Substitutions in a nanobody against a bacterial acetamidase

Target, a bacterial acetamidase: MQARSDAKGYFVHTALGPDLMTNAKNAVRGVIDWLVREKDLSREDAYVLCSLAVDLKISQIVDAPNWGVSAYLALSVFTK

Starting nanobody, numbered sequentially like the target: EVQLVESGGGLVQAGGSLRLSCVASGIGSLSGVMAWYRQPPGNERDWVATILNEKTEYADSVKGRFTVSRDNAKNTLYLQMNSLEPEDTATYYCWDFVKKIWGQGTLVTVSS

This is the structural model for those sequences.
Amino acid sequence: MQARSDAKGYFVHTALGPDLMTNAKNAVRGVIDWLVREKDLSREDAYVLCSLAVDLKISQIVDAPNWGVSAYLALSVFTK
Amino acid sequence: EVQLVESGGGLVQAGGSLRLSCVASGIGSLSGVMAWYRQPPGNERDWVATILNEKTEYADSVKGRFTVSRDNAKNTLYLQMNSLEPEDTATYYCWDFVKKIWGQGTLVTVSS
Repeated sequence: MQARSDAKGYFVHTALGPDLMTNAKNAVRGVIDWLVREKDLSREDAYVLCSLAVDLKISQIVDAPNWGVSAYLALSVFTK
Repeated sequence: EVQLVESGGGLVQAGGSLRLSCVASGIGSLSGVMAWYRQPPGNERDWVATILNEKTEYADSVKGRFTVSRDNAKNTLYLQMNSLEPEDTATYYCWDFVKKIWGQGTLVTVSS
């Protein structure tokens, strides 16, 4: 499960599923994968960048059997 | 293009302090995301600290002893190293996440 940026100036990856902690980990993992693939970072560097810069939001929780967590990374971290 | 130049390394006794500098030269400036790495003699390069604007992260082995900072007016990244131990002996490198460039390194030797 994934989504590309829906917010201006952010890369966003969303994970859905029955366990909120798993969704949070998968949302961040999606940002890490994008950073490795599209920004040519090592996984270690991507992990550290996410710890500094990623905001997590619970995007679906009310009355749903699946919970949504979205990981947001501001694209401005890559302004040259 | 930009080049990164580290300085401030040297020989210091255990328990001492050093401040390393990394200056961006040429056309351009330090990126918003910068890091320090170190390579102990005969070992692989290890992550030390990363700074994103004012937010910082540190390797467990240096937390509380090292502080990364930057001075945008001087286009300089700093690493303040306190309470140095012999295991901190290494060549220290700065790394620019965006430009994908390393500095040349500066050697720190901590004696017993």

All structures and outcomes here are computed rather than measured, with each substitution's effect inferred from how a predicted interface scores.

The first candidate is Leu52Met/Lys100His. The nanobody's Leu52, in CDR2, rests against target Leu52, Ala53 and Val77, while Lys100, in CDR3, hydrogen-bonds to the backbone of target Lys39 and Asp40. The candidate is expected to be a much weaker binder, and the starting design remains the current lead. No reliable binding pose emerges, and either substitution could be responsible.

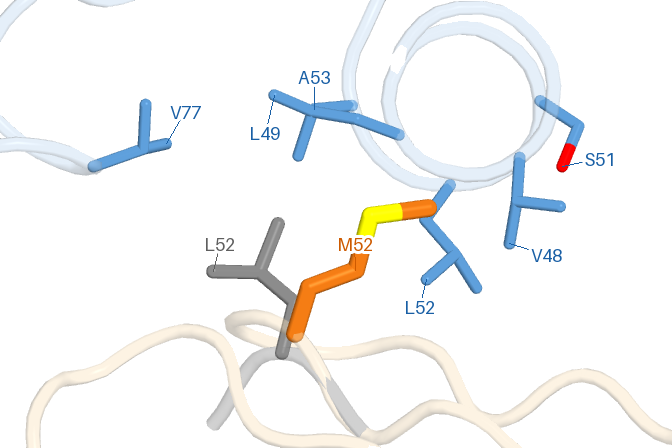
Leu52Met overlaid on the earlier pose near target Leu52, Ala53 and Val77, with the old side chain gray, the new one orange and target residues blue. Only one of the repeated predictions is pictured each time, with dashes for its possible hydrogen bonds; the discussion ignores those that don't recur across predictions.

Lys100Tyr changes only the residue that bonds to the backbone of target Lys39 and Asp40. It is far inferior by the score, and its placement is uncertain. Lysine's flexible, positively charged tip probably suits the backbone carbonyls at the end of this target helix better than a neutral ring does.

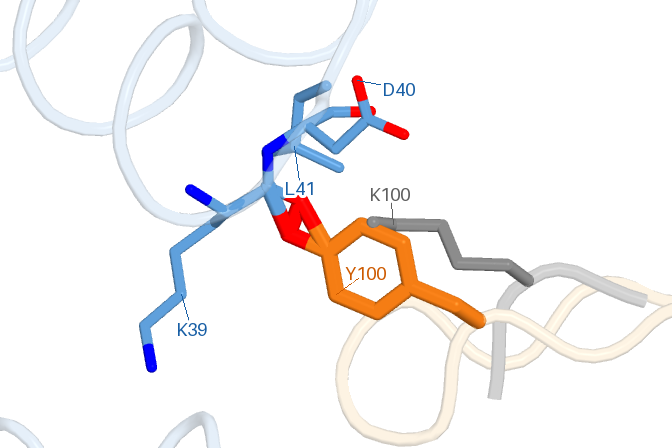
Lys100Tyr beside target Lys39, Asp40 and Leu41.

Thr56Ile/Glu57Lys alters CDR2, where Thr56 grazes target Leu52 and Glu57 lies against it. This candidate is expected to be a stronger binder and becomes the current lead. Ile56 still only grazes the leucine, but Lys57 spreads across target Val48, Ser51 and Leu52. Lysine's long hydrocarbon stem may cover this largely nonpolar surface better than glutamate, although the two substitutions are not tested apart.

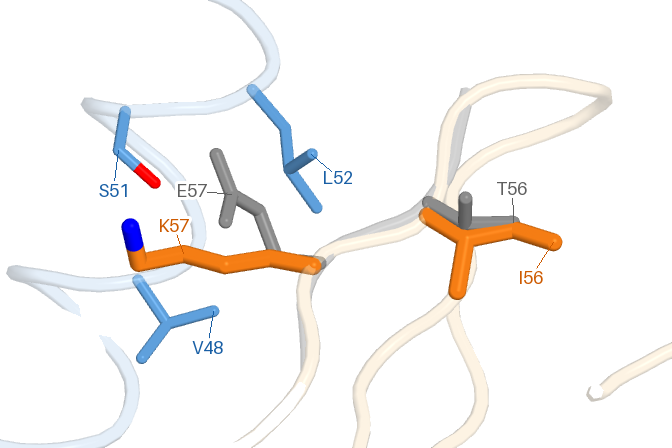
Glu57Lys and Thr56Ile near target Val48, Ser51 and Leu52.

Lys57Phe/Trp95Tyr/Phe97Lys replaces that lysine and two CDR3 residues: Trp95, which hydrogen-bonds to target Asp45, and Phe97, which contacts target Leu41 and Asp45. The result is far inferior by the score. With three interface residues changed and no dependable pose, the cause cannot be singled out.

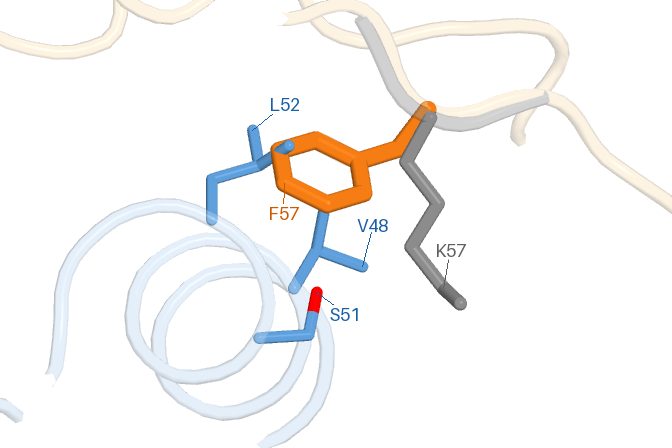
Lys57Phe overlaid on the earlier pose near target Val48, Ser51 and Leu52.

Lys100Asp reverses the charge of the side chain bonded to the backbone of target Lys39 and Asp40. A much weaker binder is expected, and the complex has no well-defined arrangement. Aspartate cannot donate hydrogen bonds to carbonyls, and target Asp40 may repel it.

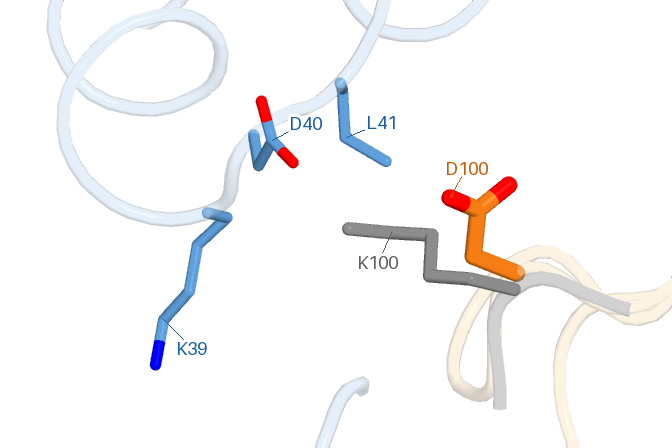
Lys100Asp overlaid on the earlier pose beside target Lys39, Asp40 and Leu41.

Val98Phe enlarges a CDR3 residue that sits against target Phe78. It is inferior by the score. The ring touches target Leu41 as well as Phe78, but the nanobody's Ser31 loses a hydrogen bond to the backbone of target Lys80. The extra bulk may shift how the neighbouring CDR1 meets the target's tail.

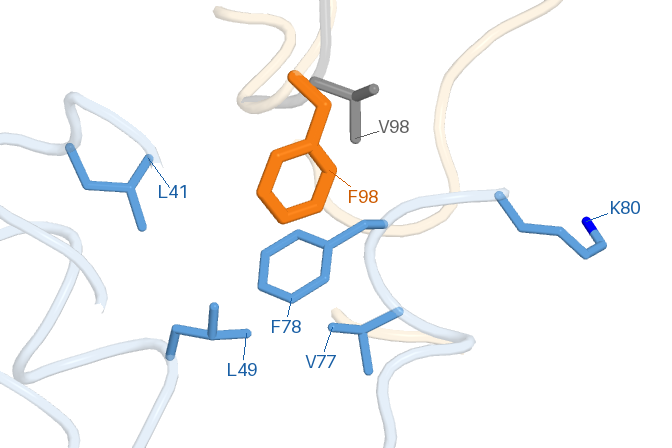
Val98Phe among target Leu41, Leu49, Val77, Phe78 and Lys80.

Trp95Gln/Phe97Lys swaps out both aromatic residues that meet target Asp45, one through a hydrogen bond and the other through packing. This candidate is expected to be a much weaker binder and yields no trustworthy pose. A lysine could in principle pair with the aspartate, but removing both rings may cost too much nonpolar surface.

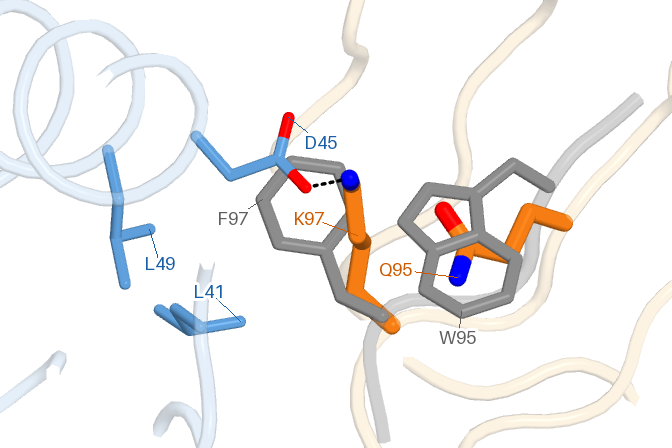
Phe97Lys and Trp95Gln near target Leu41, Asp45 and Leu49.

Trp95Tyr alone replaces the tryptophan bonded to target Asp45. By the score it is far inferior. Tyr95 hardly reaches the aspartate, and Lys57 loses target Val48, though Lys100 gains contact with target Asp40. Tyrosine can also donate a hydrogen bond, so the position of tryptophan's ring NH probably matters. This substitution could by itself account for the earlier triple's result.

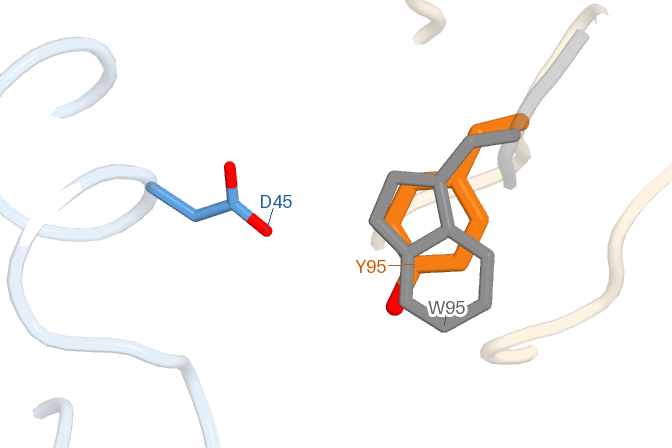
Trp95Tyr beside target Asp45.

Phe97Leu trims the side chain lying against target Leu41 and Asp45. It is superior by the score and is carried forward. Leu97 keeps the Asp45 contact and gives up Leu41, while the nanobody's framework Trp47 now meets target Glu44. A smaller side chain that is still nonpolar may let the nanobody settle better against this helix.

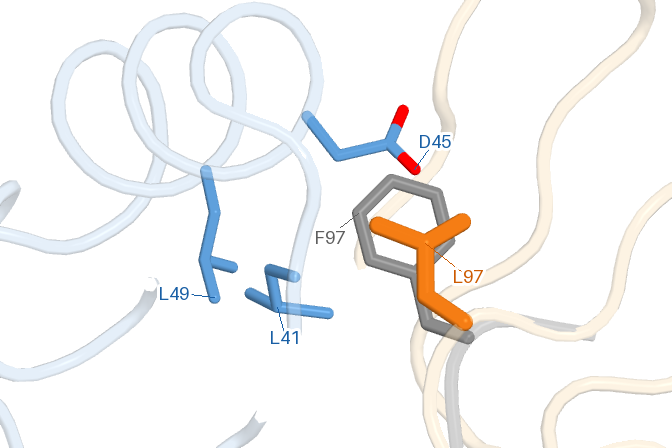
Phe97Leu near target Leu41, Asp45 and Leu49.

Asn53His/Lys100Ala changes a CDR2 residue that brushes target Lys80 and removes the lysine bonded to the backbone of target Lys39 and Asp40. The pair is expected to give a weaker binder. Neither new residue holds a steady contact. Given the other results at position 100, losing the lysine is the likelier cause.

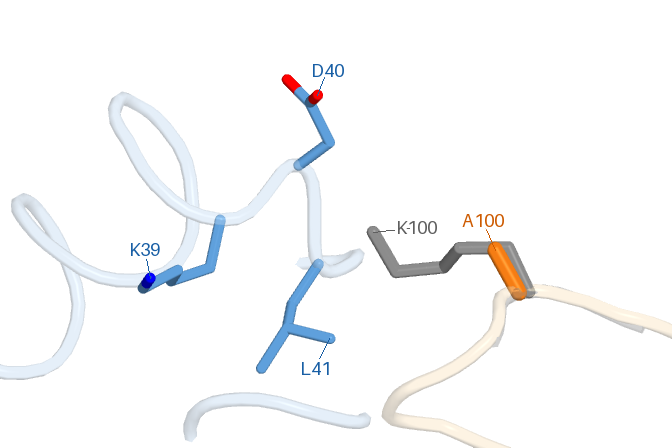
Lys100Ala beside target Lys39, Asp40 and Leu41.

Gly32Ala/Asn53Phe/Lys99Arg changes one residue in each CDR, all only lightly touching target Lys80. The candidate is superior by the score, and all three substitutions enter the current lead. Ala32 nestles against target Thr79 and forms a backbone-to-backbone hydrogen bond with it, Arg99 and Val98 lie against target Lys80, and Phe53 skims target Ser76. Lys100 gains target Leu41 but loses its bond to the Asp40 backbone. Alanine may steady CDR1 against the target's tail, though no substitution can be credited alone.

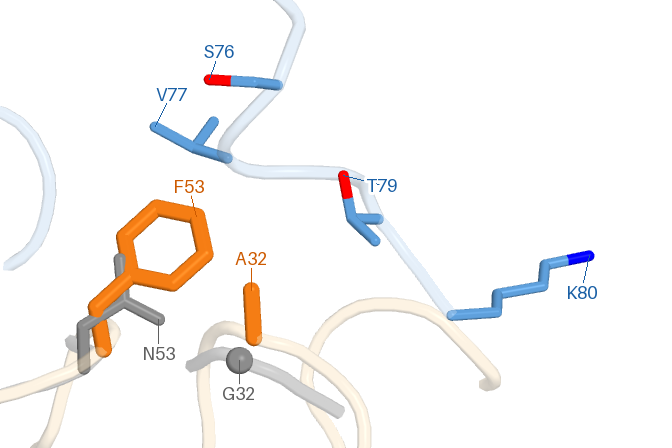
Gly32Ala and Asn53Phe near target Ser76, Val77, Thr79 and Lys80.

Next comes Phe53Tyr/Lys55Val/Arg99Thr. In the current lead, Phe53 skims target Ser76, Lys55 hydrogen-bonds to the backbone of target Leu52, and Arg99 rests on target Lys80. A weaker binder is expected. Tyr53 brushes target Ser76 and Val77, Val55 touches the leucine without bonding, and Thr99 scarcely reaches Lys80. The nanobody's Ser29 gains a hydrogen bond to that lysine, but Val98 leaves it and Ala32 lets go of target Thr79. The shorter side chains plausibly lack the reach of those they replace.

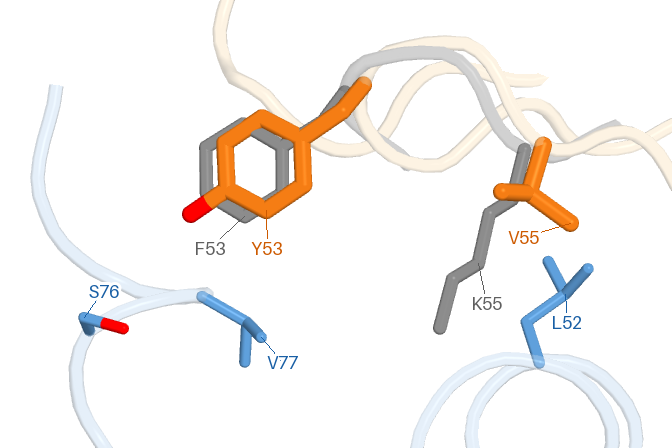
Lys55Val and Phe53Tyr near target Leu52, Ser76 and Val77.

In Val33Leu/Leu52Phe/Lys100His, the outgoing Val33 of CDR1 grazes target Leu49 and Val77, and Leu52 contacts target Leu52, Ala53 and Val77. Lys100 bonds to the backbone of target Lys39 and touches Asp40 and Leu41. The combination is far inferior by the score. Leu33 packs against target Leu49, Phe52 keeps the same partners, and His100 bonds to the backbone of both Lys39 and Asp40, but Ala32 loses target Thr79. Added bulk may displace CDR1, and histidine largely lacks lysine's charge.

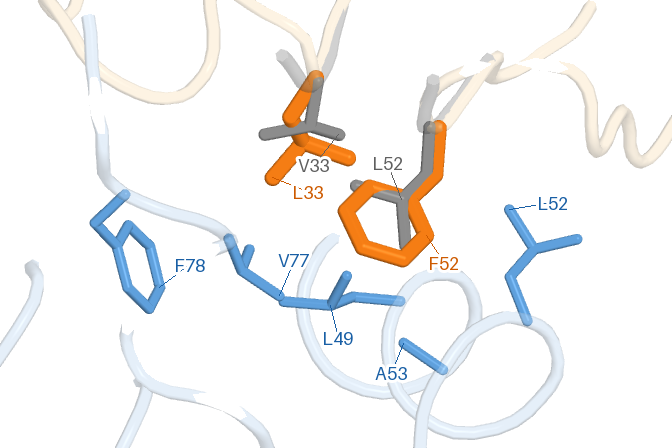
Leu52Phe and Val33Leu among target Leu49, Leu52, Ala53, Val77 and Phe78.

Lys100Tyr is now made in the current lead, where the lysine meets target Lys39, Asp40 and Leu41. It is expected to be a much weaker binder. Tyr100 touches Lys39 and Asp40 and hydrogen-bonds to the backbone of both, although Leu41 drops out. These contacts do not explain so large a fall, which suggests that the positive charge matters beyond hydrogen bonding.

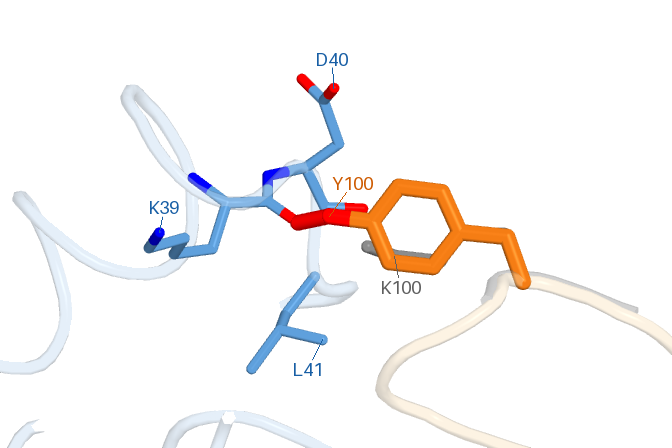
Lys100Tyr in the current lead, beside target Lys39, Asp40 and Leu41.

Ala32Thr adds a hydroxyl and a methyl to the residue that packs and backbone-pairs with target Thr79. The score rates it inferior. Thr32 keeps both interactions and adds hydrogen bonds to the backbone of target Val77 and Thr79, while Lys100 loses target Leu41. The local contacts offer no clear explanation, though a branched side chain may nudge the whole nanobody.

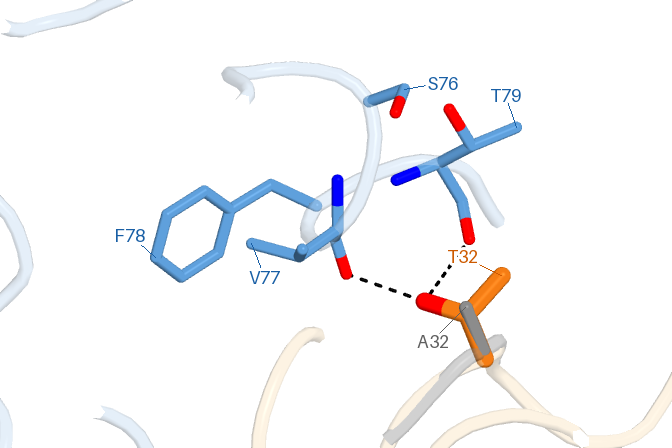
Ala32Thr beside target Ser76, Val77, Phe78 and Thr79.

Leu52Phe/Phe53Trp enlarges two CDR2 residues, the first resting on target Leu52, Ala53 and Val77, the second skimming target Ser76. This candidate is expected to be a weaker binder. Phe52 retains those partners and Val33 gains target Leu49, but Trp53 finds no steady contact, Ala32 loses target Thr79 and Lys100 loses target Leu41. Both candidates carrying Phe52 lose the Thr79 pairing, hinting that the ring is too large, though it is never tested alone.

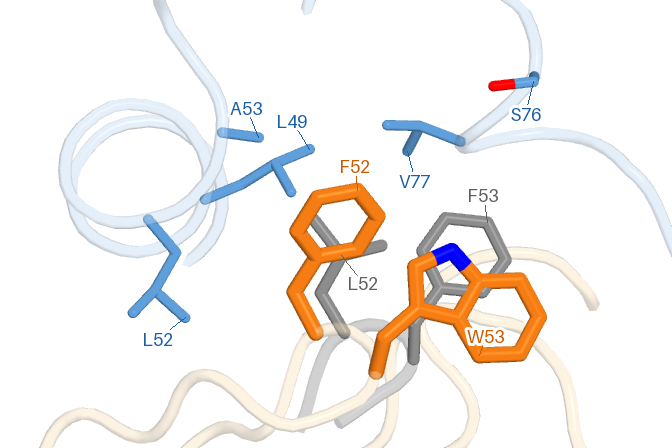
Leu52Phe and Phe53Trp near target Leu49, Leu52, Ala53, Ser76 and Val77.

Leu30Glu/Phe53Asn/Val98Ala replaces Leu30 of CDR1, which brushes target Lys80, Phe53 near target Ser76, and Val98, which lies against target Phe78 and Lys80. It proves far inferior by the score. Glu30 and Asn53 make no lasting contact, Ala98 keeps only Phe78, and Ala32 again parts from target Thr79. Shedding nonpolar surface at three positions probably loosens the hold on the tail.

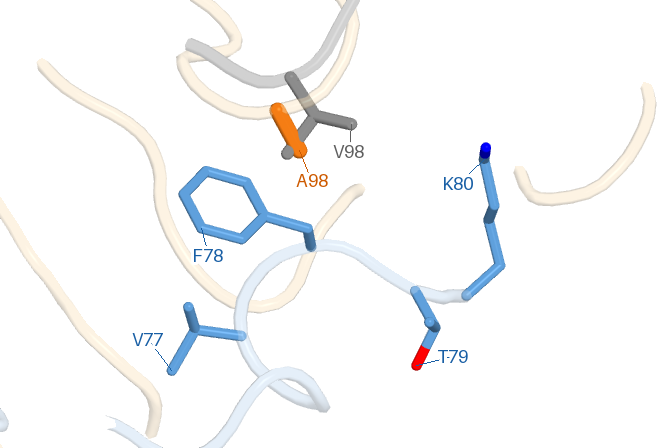
Val98Ala near target Val77, Phe78, Thr79 and Lys80.

The best design overall carries Gly32Ala/Asn53Phe/Thr56Ile/Glu57Lys/Phe97Leu/Lys99Arg. Its interface is confidently predicted, and it is expected to be a much stronger binder than the starting nanobody.

Final sequence: EVQLVESGGGLVQAGGSLRLSCVASGIGSLSAVMAWYRQPPGNERDWVATILFEKIKYADSVKGRFTVSRDNAKNTLYLQMNSLEPEDTATYYCWDLVRKIWGQGTLVTVSS

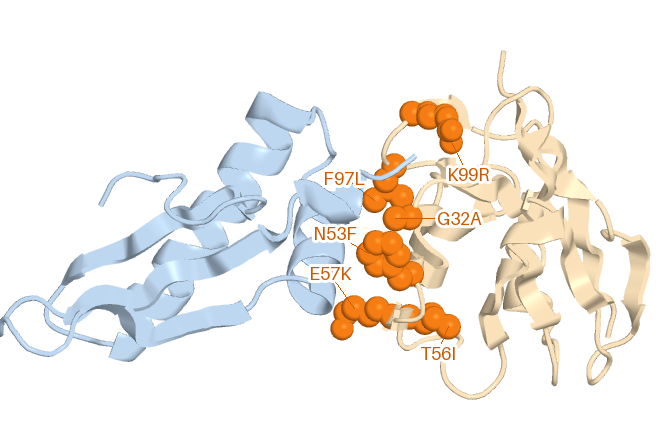
The final complex, with the target pale blue, the nanobody pale orange and the side chains that differ from the start as orange spheres.

Against this target, the predictions favor hydrogen-bond donors around Asp45, supplied by the nanobody's Tyr37 and Trp95, with a compact nonpolar Leu97 alongside. At the turn formed by target Lys39, Asp40 and Leu41, they favor a long, positive side chain, as every candidate replacing Lys100 scores lower. The helical face bearing target Val48 and Leu52 is covered by the nanobody's Trp47, Thr50, Leu52 and the stem of Lys57, with Lys55 bonding to its backbone. The target's tail, Phe78 to Lys80, appears best met by a small Ala32 for backbone pairing, a medium-sized Val98 and a long Arg99.

The predictions argue against replacing Trp95 or Lys100 and against a ring at position 98. Less directly, they disfavor a ring at position 52 or a lysine at 97. They also caution against trusting added contacts alone, since several candidates gain hydrogen bonds and still score lower.